Designing an antibody Fv against a DUF3870 domain-containing protein

The target was a DUF3870 domain-containing protein from Bacillota.

Target sequence: MIDNIADEIIVTGYAKLPSNITARKLYEVIAVALLVKTQTGEIIEADCTLSTNLAKKFTNDMLKGKCLSDIDDIEYTIDTAYFGSAKKAIKTAVQNCKKRFDSLMDDED

Starting Fv, with heavy chain (HC) and light chain (LC) each numbered sequentially: VH: QVQLVQSGAEVKKPGSSVKVSCKASGGTLSNYYISWVRQAPGQGLEYLGWIYARYNTQKYNEKFKGRVTITADKSTSTAYMELSSLRSEDTAVYYCARSKDSSSSSFSDTDYWGQGTMVTVSS VL: DVVMTQSPLSLPVTLGQPASISCRSSQSLLNSSGDNHLYWFQQRPGQSPRRLIYKGSNRDSGVPDRFSGSGSGTDFTLKISRVEAEDVGVYYCMQSIRGLGTFGQGTKLEIK

Structure prediction before any mutation:
Amino acid sequence: MIDNIADEIIVTGYAKLPSNITARKLYEVIAVALLVKTQTGEIIEADCTLSTNLAKKFTNDMLKGKCLSDIDDIEYTIDTAYFGSAKKAIKTAVQNCKKRFDSLMDDED
Amino acid sequence: QVQLVQSGAEVKKPGSSVKVSCKASGGTLSNYYISWVRQAPGQGLEYLGWIYARYNTQKYNEKFKGRVTITADKSTSTAYMELSSLRSEDTAVYYCARSKDSSSSSFSDTDYWGQGTMVTVSS
Amino acid sequence: DVVMTQSPLSLPVTLGQPASISCRSSQSLLNSSGDNHLYWFQQRPGQSPRRLIYKGSNRDSGVPDRFSGSGSGTDFTLKISRVEAEDVGVYYCMQSIRGLGTFGQGTKLEIK
Repeated sequence: MIDNIADEIIVTGYAKLPSNITARKLYEVIAVALLVKTQTGEIIEADCTLSTNLAKKFTNDMLKGKCLSDIDDIEYTIDTAYFGSAKKAIKTAVQNCKKRFDSLMDDED
Repeated sequence: QVQLVQSGAEVKKPGSSVKVSCKASGGTLSNYYISWVRQAPGQGLEYLGWIYARYNTQKYNEKFKGRVTITADKSTSTAYMELSSLRSEDTAVYYCARSKDSSSSSFSDTDYWGQGTMVTVSS
Repeated sequence: DVVMTQSPLSLPVTLGQPASISCRSSQSLLNSSGDNHLYWFQQRPGQSPRRLIYKGSNRDSGVPDRFSGSGSGTDFTLKISRVEAEDVGVYYCMQSIRGLGTFGQGTKLEIK
């Protein structure tokens, strides 16, 4: 038994969903959960709190196999493949996943 | 003050390989992108790829996919670029650069460049 | 592939006068977050390149304020308000919309 991080971990990130007129308010957020390889930042599986199973599946399909070190490619993929009102929120949530992942793996900094 | 010091000039025959080193002194490679860029004589800049050394993950320009390999040794703060199956058109100065800038990041950081390594490919 | 086209390729300028360099991309470099994935580099004679501008309009630390970047989407401009002797060199724009850079052809700035 050791103070070890598992070979695969879940990181989560949150972002506000857009609202055009209502106070979308503090209750409307999206969560993105990424199962990542600890050593490389490769995304093994992705999920989100969007309301449809299709959106959840598509989020996984977009992100699976990508690496958090190549965040620009991830963002480009979202920009060109997801044409829903949550696009910006998904991107921000993934960026927050990366920030959390980087902070956990960064003992020296 | 960070310095990137590259290995010396090389003369190579077509079909061979070259491996150029890029050592960071006064700093680290962790949490930085190490990019490789080349410049043929009298020509512009051409991007080869990068490594994010903390995770040992790379991205390559498709033009060079299969011929370029970028690696890093964190214990020596040294990145490497190896180009195989050399051709005369691979004659160029090869630069490494360290940066923290990401297209999604709002933080600003000064990039640092190596001095360049001339690789000449001739029969 | 994203093609970057610079103009002019050669730019003779009188000391103290303004200079303007144009860069056009074959695809929009503006993401949905409002960031332009466009960068400007300077390469002085005999030296390694140095980044001047990131994300279209932000100056790197230590870059004089006579350098400015503007534009969005497919059309970008680097301006030097008053050219100094030390500004001689070649200037490159670079896109990174997909995380890997592509440079323009370069613009050689000379003092006439």

Every structure and every effect on binding below was a computational prediction, not a measurement.

1. The binder was modified through HC T57E + HC S103H + LC S32K, and its predicted affinity fell. HC T57 had hydrogen-bonded to target S69, LC S32 had done so to target D79 and K91, and HC S103 had grazed target D72 and E75. The variant could not be placed reliably. Losing the small hydroxyl side chains may have mattered, but no change was isolated. The starting design remained the incumbent.

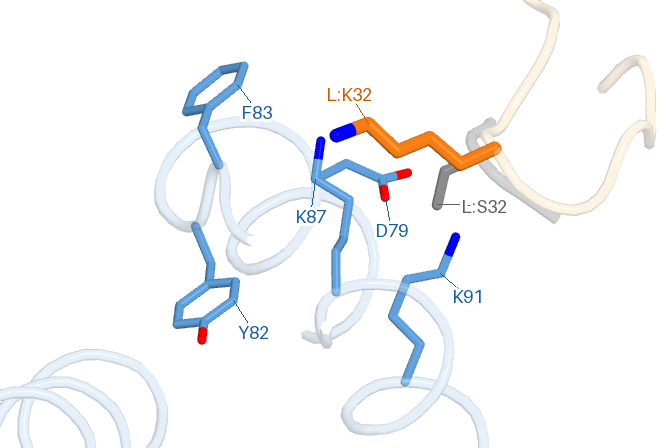
LC S32K laid onto the earlier design's pose near target D79, K87 and K91, with the old side chain gray, the new one orange and target residues blue. Throughout, dashed lines are the polar contacts of just the one model drawn; the text counts only contacts that most of the models share.

2. HC S105Y was expected to leave binding about as it was. The serine had made no lasting contact, whereas the tyrosine lay against target Q95 and hydrogen-bonded to its backbone. HC S102 also gained a hydrogen bond to target D72, and LC S32 met target K87. These extra contacts brought no clear benefit, and the change was not kept.

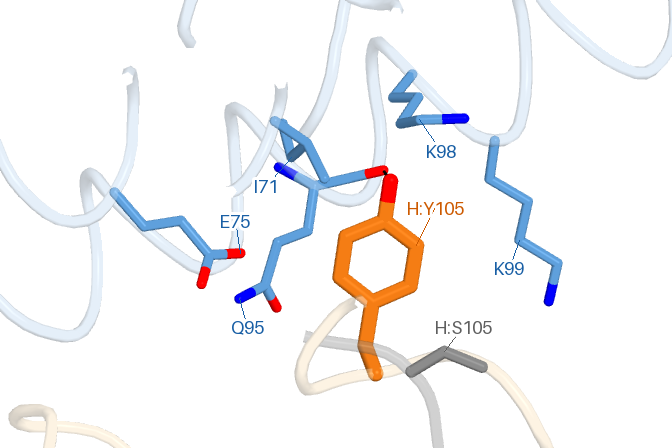
HC S105Y with target E75, Q95, K98 and K99.

3. With HC W50S, predicted binding was diminished. The tryptophan, in CDR-H2, had rested against target D70, and without it the complex had no dependable arrangement. A serine probably could not replace the broad indole surface, whether in covering the target or in supporting neighboring binder residues. The incumbent stayed.

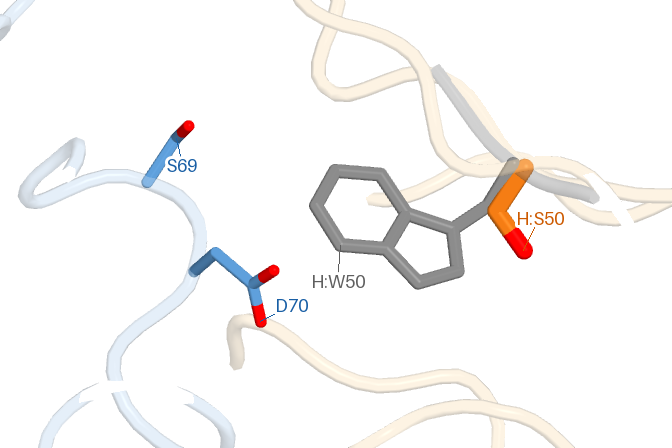
HC W50S with target S69 and D70.

4. The binder was altered through HC Y33N + HC R54N, and its computed affinity held roughly steady. HC Y33 had contacted target S69 and hydrogen-bonded to its backbone. HC R54 had lain along target M105 and D106, bonding to the former's backbone and forming a salt bridge with the latter. Neither asparagine kept a stable contact, while HC Y55 gained one with target G41. The lost interactions were apparently dispensable or compensated, but the variant was not adopted.

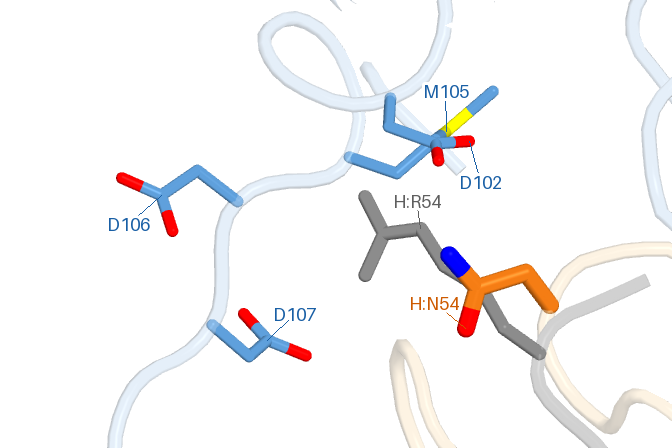
HC R54N with target D102, M105 and D106.

5. HC Y55R + HC K59V + LC S96T was expected to weaken binding. HC Y55 had nestled among target T40, F101 and M105 and hydrogen-bonded to target D102. HC K59 had formed a salt bridge with target D70, while LC S96 had only brushed target D72. The variant's position was uncertain. Losing the aromatic ring or the charge pair could each explain the decline, and the incumbent stood.

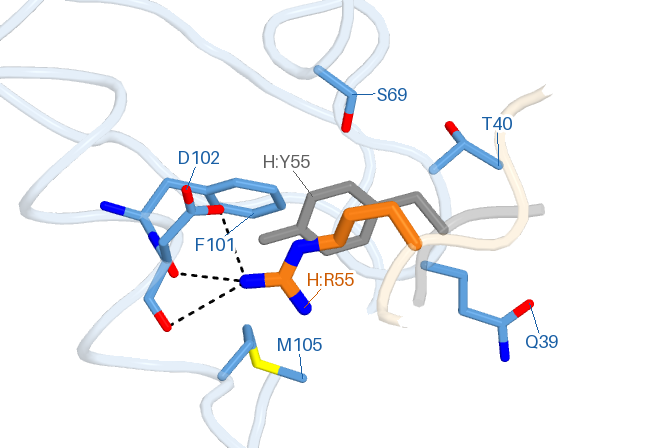
HC Y55R with target T40, F101, D102 and M105.

6. With LC I97M + LC G99H, modelled binding was reduced. LC I97 had leaned on target Y76, and LC G99 had lightly touched target D70 and D72. No trustworthy placement emerged. Methionine may have fitted the target tyrosine less well, or CDR-L3 may have needed glycine's small size and backbone freedom. Neither change was kept.

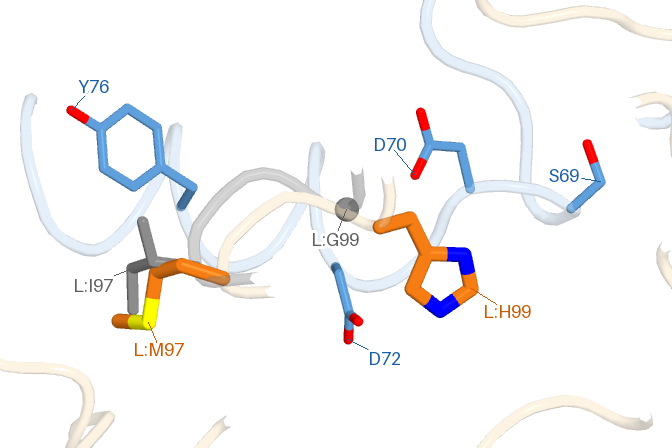
LC I97M + LC G99H with target D70, D72 and Y76.

7. The change HC S102W was introduced, and predicted affinity dropped. This CDR-H3 serine had no persistent target contact, and the variant's binding geometry was unresolved, so contacts did not explain the result. The large ring may have crowded the interface or disturbed the loop. The serine was retained.

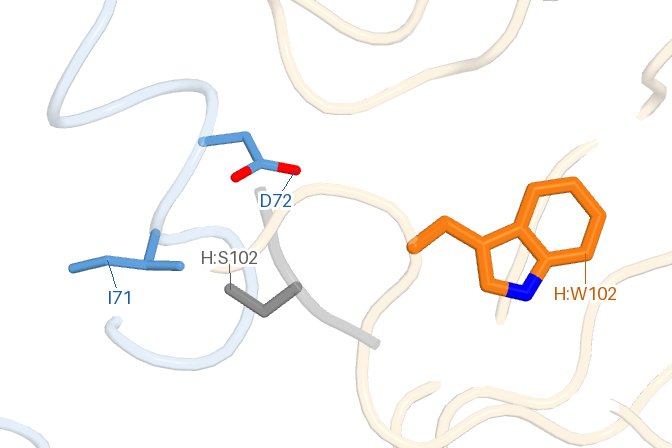
HC S102W laid onto the earlier design's pose near target I71 and D72.

8. HC S30K + LC S33D was expected to improve binding. At LC position 33, a hydrogen bond to target K91 became a salt bridge, although the aspartate also sat near the like-charged target E75. HC S30 had made no steady contact, and the lysine just reached target D106 and E108. Both changes plausibly improved charge complementarity, but their shares could not be separated. This variant became the incumbent.

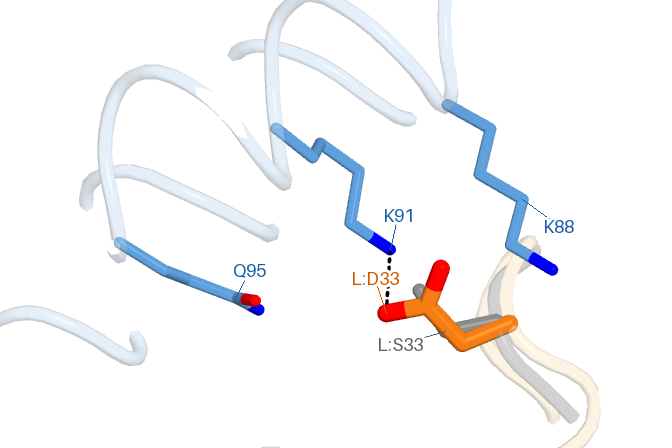
LC S33D with target K88, K91 and Q95.

9. With HC K59H + LC G99I, predicted binding was greatly diminished. HC K59 had lain against target D70 in a salt bridge, which a shorter, mostly neutral histidine would struggle to reproduce. Isoleucine added branched bulk where LC G99 had skimmed target D70 and D72. The variant had no reliable placement, and either change could have been responsible. Both were dropped.

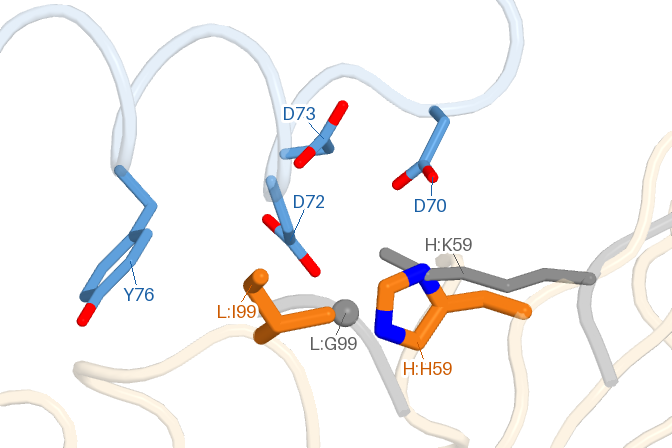
HC K59H + LC G99I with target D70, D72, D73 and Y76.

10. The binder was modified through LC D33S + LC G99Y, and its computed affinity fell sharply. The reversion removed the charge that had paired with target K91, and tyrosine replaced the glycine beside target D70 and D72. The new contacts could not be read with confidence. Since the starting design had formed a defined interface with LC S33, the tyrosine seemed the likelier cause, though it was not tested alone. The incumbent stayed.

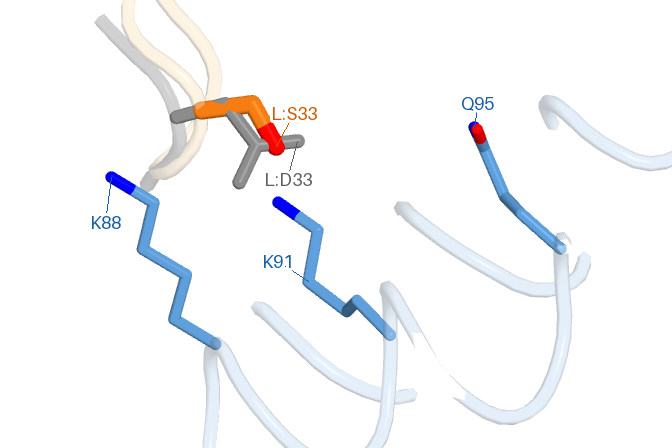
LC D33S with target K88, K91 and Q95.

11. HC N31R was expected to improve binding greatly. In the incumbent, the asparagine had made only glancing contact with target D106. The arginine lay along that residue and formed a salt bridge with target D109, suggesting that its length and positive charge suited this acidic end of the target. Elsewhere, HC W50 gained contact with target S69 and HC Y52 hydrogen-bonded to target K98, although HC R54 came near that lysine's like charge. The variant became the incumbent.

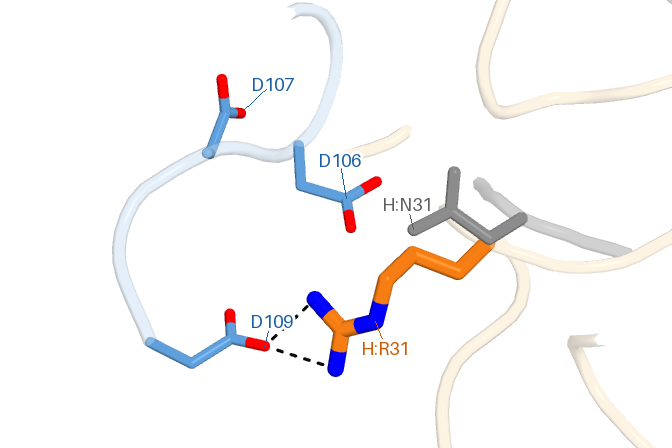
HC N31R with target D106, D107 and D109.

12. With HC Y33R + HC Y55F, modelled binding was much weaker. HC R33 kept the backbone hydrogen bond to target S69 and added salt bridges to target D70 and D72. HC F55 sat against target Q39, T40, G41 and F101, but lost the tyrosine's hydrogen bond to target D102 and its contacts with target L68, S69 and M105. The recent gains at HC W50 and HC Y52 also vanished. The missing hydroxyl may have loosened CDR-H2, though the arginine could have contributed despite its salt bridges. Neither change was kept.

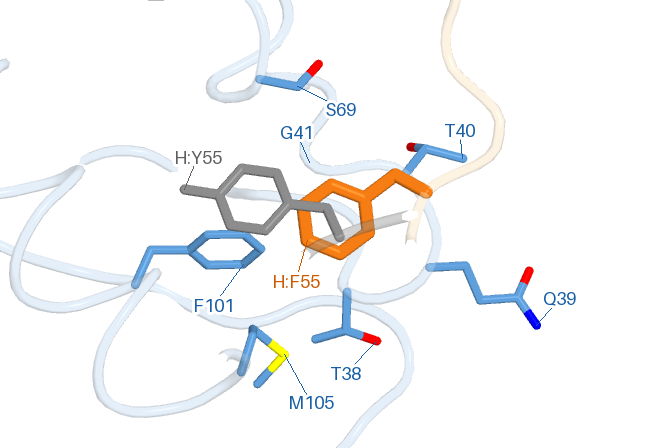
HC Y55F with target Q39, T40, G41, S69, F101 and M105.

13. The binder was altered through HC R54L + HC T110S + HC D111M, and its predicted affinity rose. HC R54 had formed salt bridges with target D102 and D106 but sat close to the positive target K98. The leucine instead rested against target D102 and M105. HC R31 and HC Y52 gained contact with target D102, and HC T57 with target C67, while HC S105 lost a hydrogen bond to target D72. Nonpolar contact and relief of repulsion may have helped. HC positions 110 and 111 had no stable target contact before or after, but indirect effects remained possible. All three changes entered the incumbent.

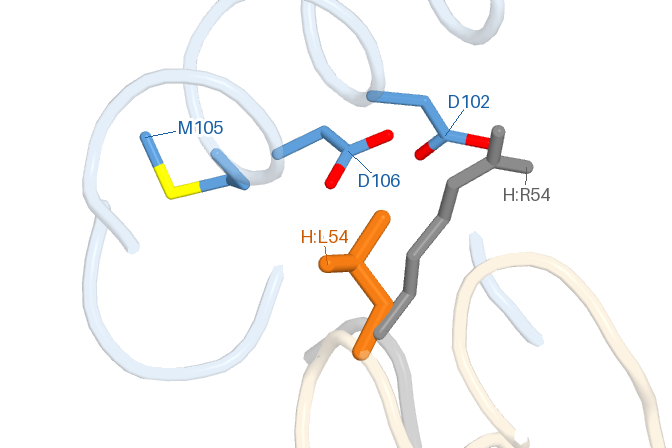
HC R54L with target D102, M105 and D106.

14. HC R31Y + HC W50K + LC I97A was expected to weaken binding severely. At HC position 31, a salt bridge with target D106 gave way to a hydrogen bond. HC K50 paired with target D70 but lost the tryptophan's close fit against target S69 and D70. LC A97 scarcely reached target Y76, where the isoleucine had rested. Each change gave up something plausibly useful, and the new salt bridge apparently did not compensate. The incumbent stood.

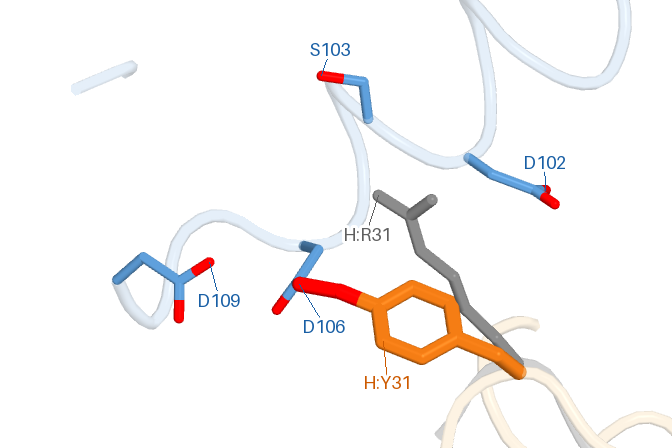
HC R31Y with target D102, D106 and D109.

15. With HC K30M + HC R31D + HC D101L, predicted binding was diminished. HC K30 had formed salt bridges with target D106 and D109, and HC R31 with target D106. The methionine only grazed target D109, and the new aspartate made no lasting contact. HC D101L removed a like charge near target D72, but any benefit was probably outweighed by the loss of positive charge facing the acidic patch. The variant was set aside.

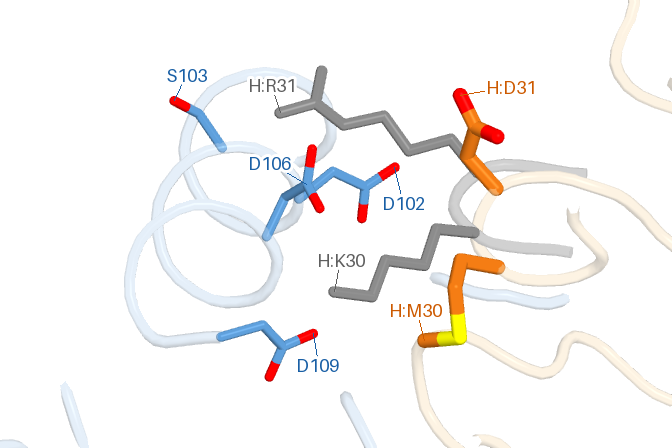
HC K30M + HC R31D with target D102, D106 and D109.

16. The changes HC Y55L + LC G99F were introduced, and computed affinity fell steeply. The leucine touched target F101 and M105 but lacked the tyrosine's hydrogen bond to target D102 and its contacts with target T40, G41, L68 and S69. LC F99 found no steady partner, whereas the glycine had brushed target D70 and D72. HC T57 also lost target C67, and LC S32 lost its backbone hydrogen bond to target D79. The smaller footprint at HC position 55 was a plausible cause, as was distortion of CDR-L3. Neither change was kept.

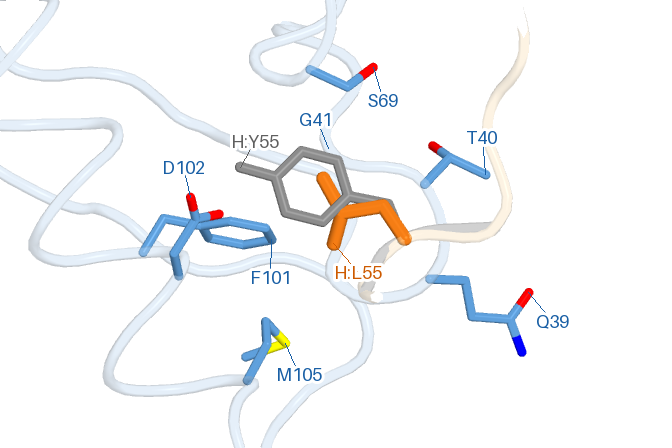
HC Y55L with target T40, G41, S69, F101, D102 and M105.

The best design was variant 13, which carried HC S30K + HC N31R + HC R54L + HC T110S + HC D111M + LC S33D relative to the start. It was predicted to bind far better than the starting Fv, with a confidently modelled interface.

Final sequence: VH: QVQLVQSGAEVKKPGSSVKVSCKASGGTLKRYYISWVRQAPGQGLEYLGWIYALYNTQKYNEKFKGRVTITADKSTSTAYMELSSLRSEDTAVYYCARSKDSSSSSFSDSMYWGQGTMVTVSS VL: DVVMTQSPLSLPVTLGQPASISCRSSQSLLNSDGDNHLYWFQQRPGQSPRRLIYKGSNRDSGVPDRFSGSGSGTDFTLKISRVEAEDVGVYYCMQSIRGLGTFGQGTKLEIK

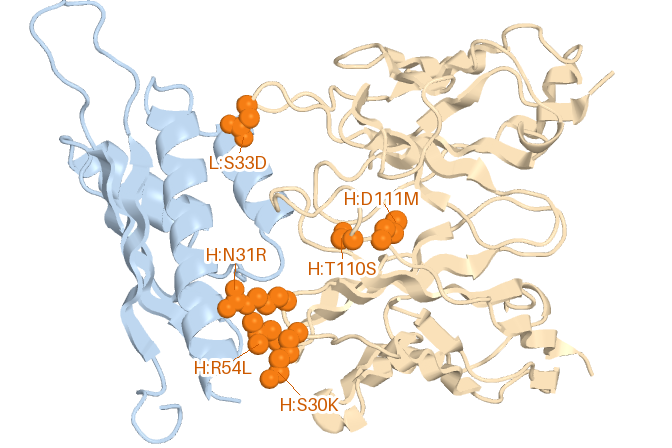
The whole final complex, with the target pale blue, the binder pale orange and side chains that differ from the start as orange spheres.

The predictions favored long, positive side chains at HC positions 30 and 31, facing target D106 and D109, with the clearest evidence for HC R31. They favored an aromatic center, with HC W50 against target S69 and D70, HC Y52 (never varied) at target K98 and D102, and HC Y55 spanning target T40, S69 and F101 while hydrogen-bonding to target D102. On the weaker evidence of combined changes, they also favored leucine at HC position 54 beside target M105, lysine at HC position 59 for target D70, aspartate at LC position 33 for target K91, a small hydrogen-bonding residue at LC position 32, and isoleucine at LC position 97 against target Y76.

The predictions disfavored serine at HC position 50 and tryptophan at HC position 102. Every variant that replaced HC Y55, HC K59 or LC G99 also fared worse, although none of those changes was tested alone. New salt bridges did not rescue predicted binding in variants that gave up the central aromatic contacts.